# Reshaping a nanobody against a DUF4129 protein

The target is a bacterial DUF4129 domain-containing protein, or possibly one domain of it: MWILTTIGFFSIVQKPRQSGLTIRSRVATDLDRLRTTYLPTLSATVAGAGTDYPYRATVGREEFALALAQIARDITYANFKGEVARRHGHERERTYSKVWGVLQELEGGSS

The starting nanobody is: QVQLQESGGGLVQPGGSLRLSCAASGSGFRVKFWGWYRQDPGKGRELVALISEYGDTAYAGSVKGRFTISRDNAKNTVYLEMSSLKPEDTAVYYCNALPKFESGTNGNFWGQGTQVTVSS

The two are predicted to dock like this:
Amino acid sequence: MWILTTIGFFSIVQKPRQSGLTIRSRVATDLDRLRTTYLPTLSATVAGAGTDYPYRATVGREEFALALAQIARDITYANFKGEVARRHGHERERTYSKVWGVLQELEGGSS
Amino acid sequence: QVQLQESGGGLVQPGGSLRLSCAASGSGFRVKFWGWYRQDPGKGRELVALISEYGDTAYAGSVKGRFTISRDNAKNTVYLEMSSLKPEDTAVYYCNALPKFESGTNGNFWGQGTQVTVSS
Repeated sequence: MWILTTIGFFSIVQKPRQSGLTIRSRVATDLDRLRTTYLPTLSATVAGAGTDYPYRATVGREEFALALAQIARDITYANFKGEVARRHGHERERTYSKVWGVLQELEGGSS
Repeated sequence: QVQLQESGGGLVQPGGSLRLSCAASGSGFRVKFWGWYRQDPGKGRELVALISEYGDTAYAGSVKGRFTISRDNAKNTVYLEMSSLKPEDTAVYYCNALPKFESGTNGNFWGQGTQVTVSS
């Protein structure tokens, strides 16, 4: 799973023989913010542990499911990119706008 | 400054019940998530139960159906009602409070722990 949220961008997978989940990020502070806002038991951030993402941590499946539900319940903004800019500045918002632009390619069909 | 005060721990026979309480001190302090965790000697803390500000709950599989977490926002207090207690439930139990983002406080807060012992 990939999620783009007002607290960060995360990749969530279950590694082979793992009972819990691995949460990966491009930026260490995204994991720190996730830990302090929704996941108090998210393990300490490990740097350089994988090839695809520079940062990772682990958490239980039930804890992650509850956190995701609470992120959803906390949606009060009318514009996601605007809220990202307000919380994290225009550089982060600009990066997310590029992702939005790439995803417009999904609208491609009969050309 | 926020402090968490746990109560309700003790010695109980197998099959017995206990109610743990944890209250947060400090005016204006609002809690997003309350949690109960437990720790055996030489091990890390494990999740027991969580409750959100919306009343949604999560439980460890080992306690599901036997333990109930609840919260009283007016008293800034979380509870853990423990029933059908087993020797495996013996541990130090910690409450945890994750403050709401706008509370102006950093990180989460832990109580000092309360011992629960289940033995015949």

The site is largely helical. The target offers Y38 and L66 for nonpolar contact, alongside polar Q70, basic R73, acidic E62, E63 and D74, and a loop bearing P40 and T41. Numbering runs sequentially along each chain, not by an antibody scheme.

Every structure and outcome here is computed, and none is measured. Each round swaps nanobody residues in the parent, the best design so far.

## 1. Y54D/D56W

Problem: Is Y54D/D56W predicted to bind more tightly or more loosely than the parent?

Solution: Far more loosely, with no reliable binding pose. In the parent's CDR2, Y54 rests against target Q70 and R73 and hydrogen-bonds to D74, while D56 forms a salt bridge with R73. Losing both arrangements, and putting an acid near target D74, plausibly explains the fall.

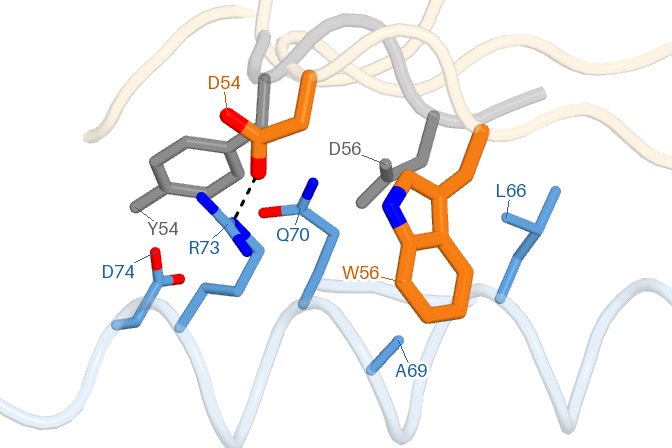
Y54D/D56W near target Q70, R73 and D74, with old side chains gray, new ones orange and target residues blue. Dashes in these pictures mark polar contacts in a single prediction; only those that persist from model to model count as bonds in the text.

## 2. S52R/L98D

Problem: I'm tempted to drop S52R/L98D. Would that mean missing a better predicted binder?

Solution: No, predicted binding declines sharply, and placement becomes uncertain. CDR2's small S52 hydrogen-bonds to target Q70, and CDR3's L98 nestles against target T36, T37 and Y38. Arginine may crowd the first spot, and aspartate may be costly to bury in the second.

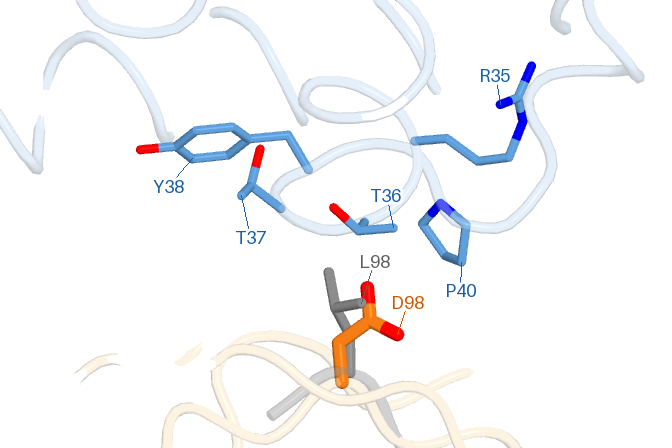
L98D, laid onto the parent's pose, near target T36, T37 and Y38.

## 3. D56K/Y59F/N108V

Problem: Does D56K/Y59F/N108V lose predicted affinity?

Solution: Yes, heavily, and no dependable pose emerges. Y59 in CDR2 and N108 in CDR3 only graze the target. That makes D56K the likeliest culprit, since it faces target R73 with a like charge.

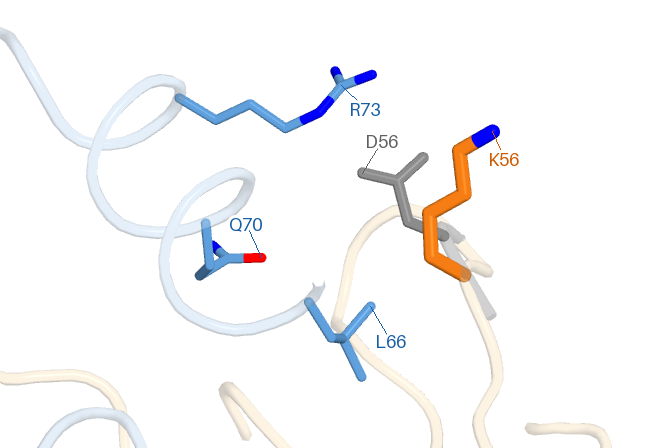
D56K near target L66, Q70 and R73.

## 4. F33I/Y54K

Problem: Should we expect tighter or looser binding from F33I/Y54K?

Solution: Much looser, without a settled pose. CDR1's F33 lies against target Y38, L66 and Q70, which branched isoleucine may fit poorly. Lysine at 54 gives up the ring and brings positive charge near target R73. Either could be responsible.

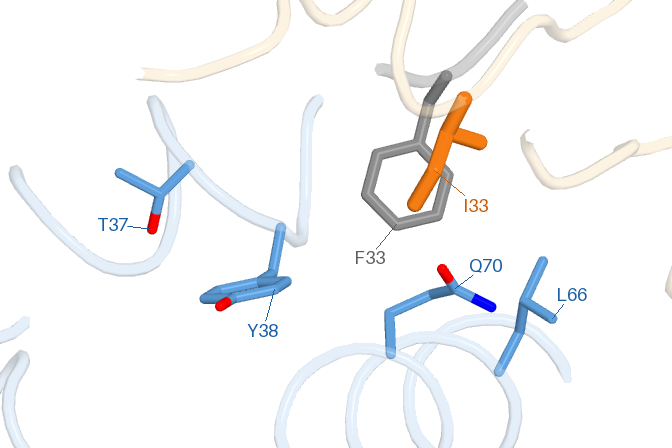
F33I near target Y38, L66 and Q70.

## 5. K32R/F33P/S52L

Problem: Would skipping K32R/F33P/S52L cost us a better predicted binder?

Solution: No, it fares far worse and cannot be placed reliably. Arginine preserves the charge that CDR1's K32 pairs with target D74. Proline, however, may distort the loop, and leucine cannot reproduce serine's hydrogen bond to target Q70.

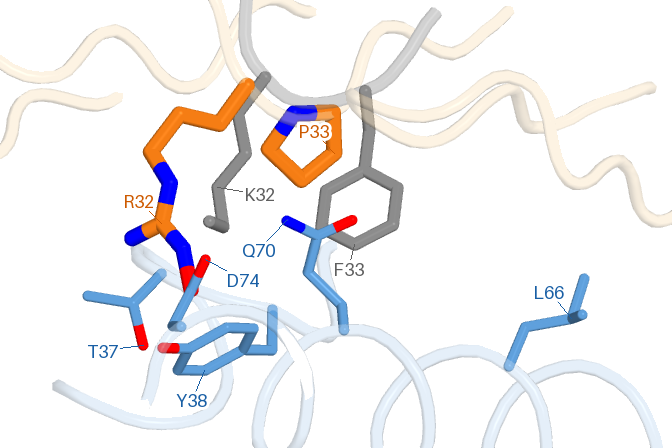
K32R/F33P near target Y38, L66, Q70 and D74.

## 6. F33M/S103D

Problem: Does F33M/S103D give up modelled affinity?

Solution: No, it gains affinity in the model and becomes the parent. Flexible M33 keeps target L66 and Q70 but releases Y38, while CDR3 position 103 makes no steady contact before or after. D56 now leans on target R73 and framework W110 on T41, although K32 loses its salt bridge. These mixed changes do not single out a cause.

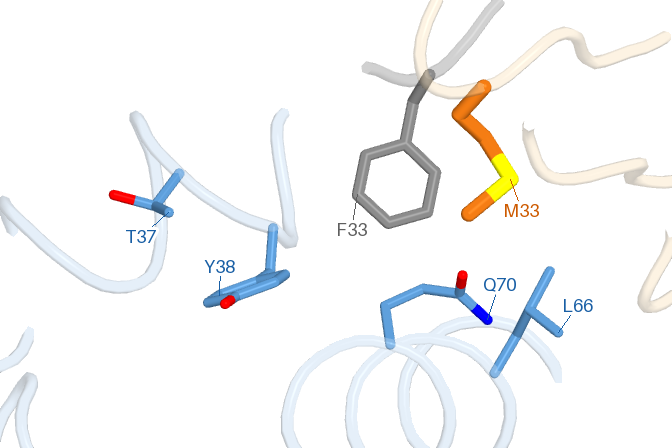
F33M near target Y38, L66 and Q70.

## 7. L50I/S52G

Problem: Could you tell me whether L50I/S52G tightens or loosens predicted binding?

Solution: It loosens it. In CDR2, I50 meets target E63 and L66 just as leucine does. Glycine, though, surrenders serine's hydrogen bond and close fit to target Q70, which is the more visible loss.

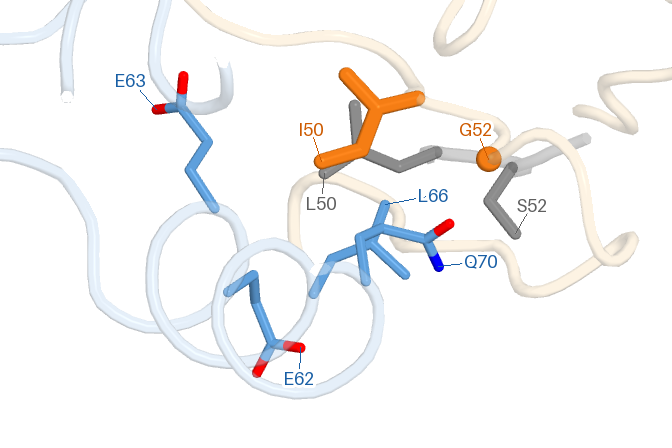
L50I/S52G near target E63, L66 and Q70.

## 8. D56E/T57K

Problem: Suppose I drop D56E/T57K. Do I miss a better predicted binder?

Solution: No, predicted binding falls steeply. E56 keeps the salt bridge to target R73, but both it and S52 lose their hydrogen bonds to target Q70. K57, also in CDR2, loses threonine's faint touch on target L66. Keeping the acid is not enough here, perhaps because its length matters or the neighbouring lysine interferes.

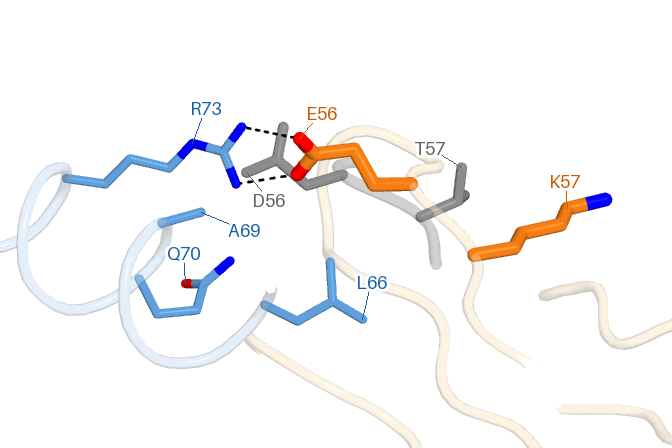
D56E/T57K near target L66, Q70 and R73.

## 9. D56R/N108F

Problem: Is affinity expected to fall with D56R/N108F?

Solution: Yes, a long way, leaving no trustworthy pose. R56 would confront target R73 with another positive charge. N108 sits against target P40 in this parent, so a bulky ring there might also interfere.

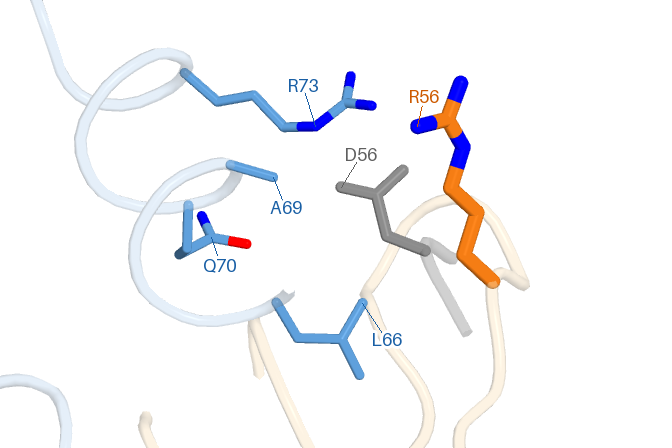
D56R near target Q70 and R73.

## 10. K32R/M33L/Y59F

Problem: Is K32R/M33L/Y59F modelled as binding more tightly or more loosely?

Solution: More tightly, and it becomes the parent. R32 keeps lysine's hydrogen bond to the target T37 backbone and restores the salt bridge with D74. L33 trades target L66 and Q70 for nonpolar P40, while F59 still just brushes E62. CDR3's N106 gains target T36, but S52 and D56 lose their hydrogen bonds to Q70, so those bonds appear dispensable. The CDR1 swaps plausibly drive the gain, though neither is tested alone.

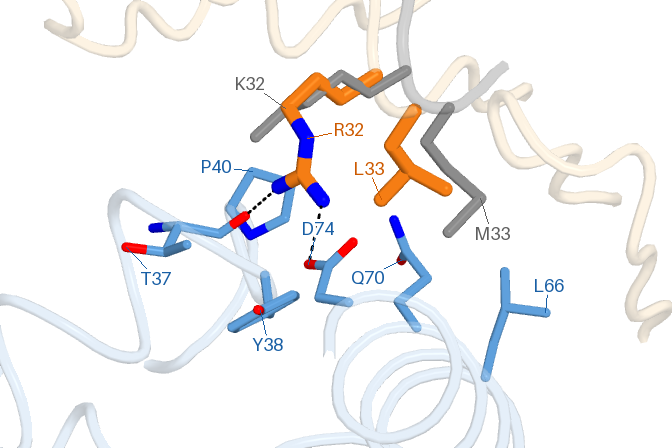
K32R/M33L near target T37, P40 and D74.

## 11. L50I/D56S

Problem: If we set L50I/D56S aside, do we overlook a better predicted binder?

Solution: No, it comes out far weaker in the model. I50 again retains its neighbours, but neutral S56 cannot form the salt bridge to target R73. L33 also leaves target P40, and N106 leaves T36. The missing charge is a likely cause, although L50I features in the round 7 decline too.

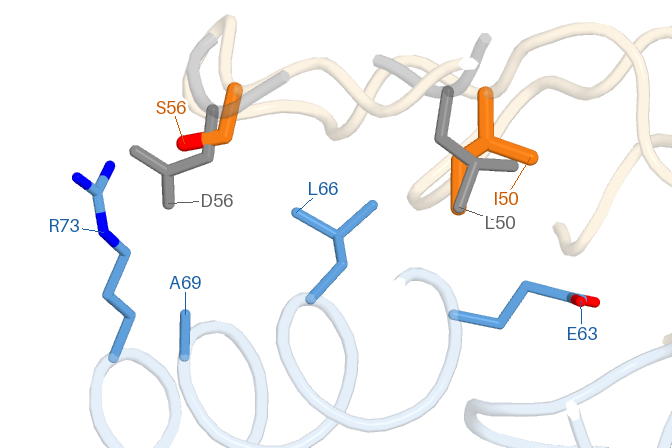
L50I/D56S near target E63, L66 and R73.

## 12. L33H/L50F/Y54E

Problem: Does computed affinity suffer with L33H/L50F/Y54E?

Solution: Yes, severely, and the pose is unresolved. Histidine brings polarity toward target P40, phenylalanine adds bulk against E63 and L66, and glutamate replaces a hydrogen-bond donor to D74 with a like charge. Any of these could hurt.

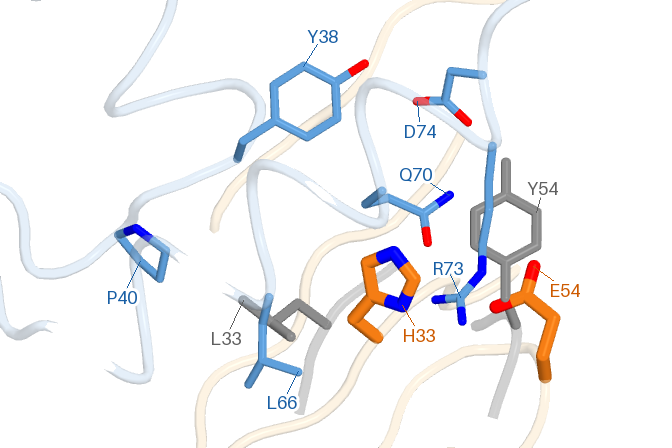
L33H/Y54E near target P40, R73 and D74.

## 13. T57A/P99A

Problem: Which way does T57A/P99A move predicted binding?

Solution: Toward tighter binding, so both swaps are carried forward. Position 57 only skims target L66 either way, and CDR3 position 99 has no lasting target contact. The contacts do not explain the gain, though altered loop flexibility might.

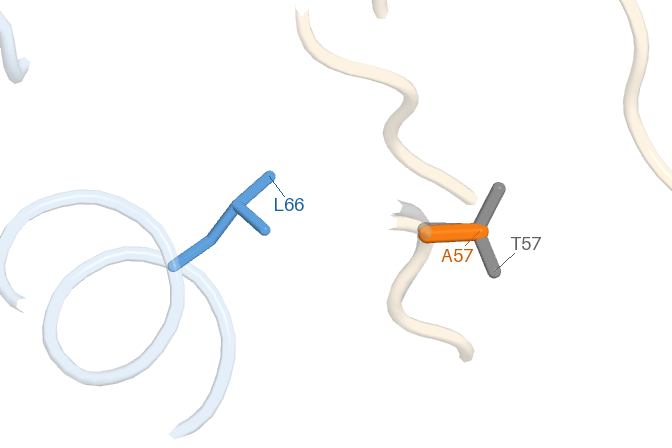
T57A near target L66.

## 14. L33P/D56M

Problem: I'm inclined to leave out L33P/D56M. Would a better predicted binder slip past?

Solution: No, expected binding drops greatly. P33 loses target P40 and only grazes Y38 and Q70. M56 finds target L66 and A69 but forfeits the salt bridge to R73. The added nonpolar contact apparently cannot repay these losses.

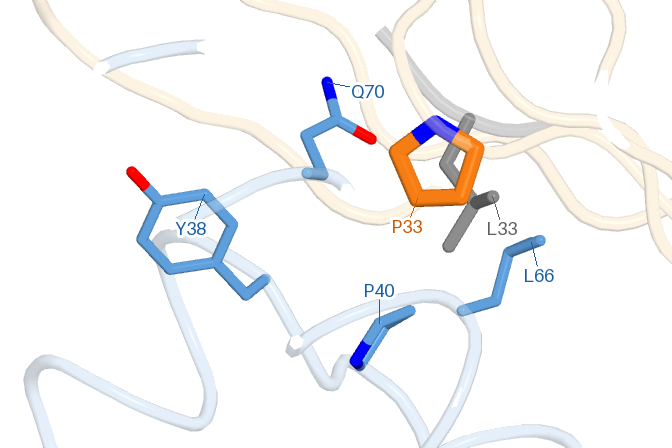
L33P near target Y38, P40 and Q70.

## 15. R32N/L50S

Problem: Does R32N/L50S lose affinity in the prediction?

Solution: Yes, by a wide margin, with no convincing pose. Asparagine cannot supply R32's salt bridge to target D74, and serine is probably too small and polar to cover target L66 as L50 does.

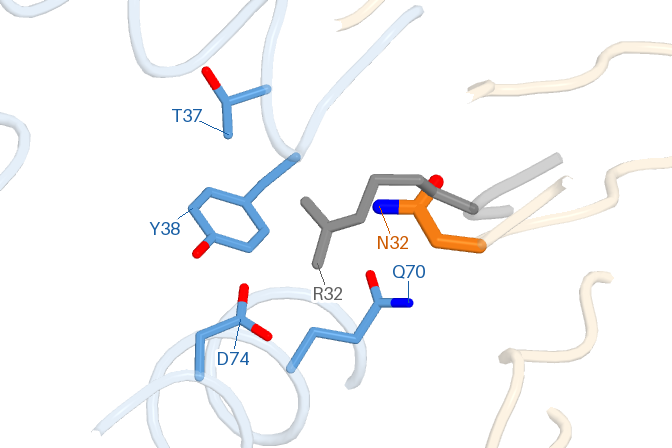
R32N near target T37, Y38 and D74.

## 16. Y54G/F59V/N96Q

Problem: Would you expect Y54G/F59V/N96Q to bind more tightly or more loosely?

Solution: More loosely, by the prediction. Glycine removes the ring lying against target R73 and D74, along with its hydrogen bond to D74. V59 loses only a glancing contact with target E62, and CDR3's Q96 brushes P40 as asparagine does. The missing tyrosine is the probable cause.

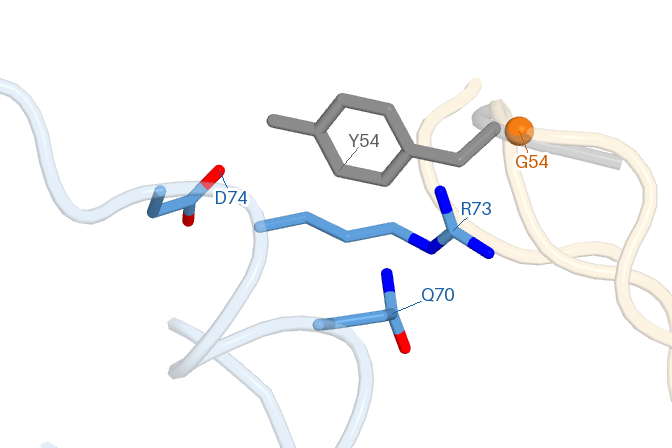
Y54G near target Q70, R73 and D74.

## The resulting design

The best design comes from round 13 and carries K32R/F33L/T57A/Y59F/P99A/S103D. It is predicted to bind far better than the start, with a confidently modelled interface.

Its sequence is: QVQLQESGGGLVQPGGSLRLSCAASGSGFRVRLWGWYRQDPGKGRELVALISEYGDAAFAGSVKGRFTISRDNAKNTVYLEMSSLKPEDTAVYYCNALAKFEDGTNGNFWGQGTQVTVSS

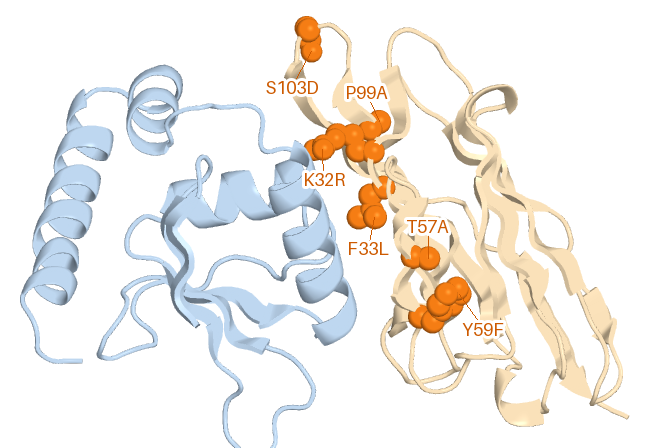
The final complex, with the target pale blue, the binder pale orange and side chains that differ from the start as orange spheres.

## What this target wants

The predictions favor complementary charges: nanobody R32 opposite target D74, and D56 opposite target R73. Between those target residues they favor Y54, offering both a ring and a hydrogen bond. Every variant replacing Y54 or D56 fares worse, even one with glutamate at 56.

They also favor medium-sized nonpolar side chains, with L33 at target P40, L50 at E63 and L66, and L98 at Y38 and P40. Small S52 suits the space beside target Q70. Nanobody N106 and N108 and framework Y37, L47 and W110 complete the interface.

The predictions argue against positive charge at 56, charge at 54, proline at 33, bulk at 52, and small polar or charged replacements for L50 and L98. Because the swaps always come in groups, each of these preferences remains an inference.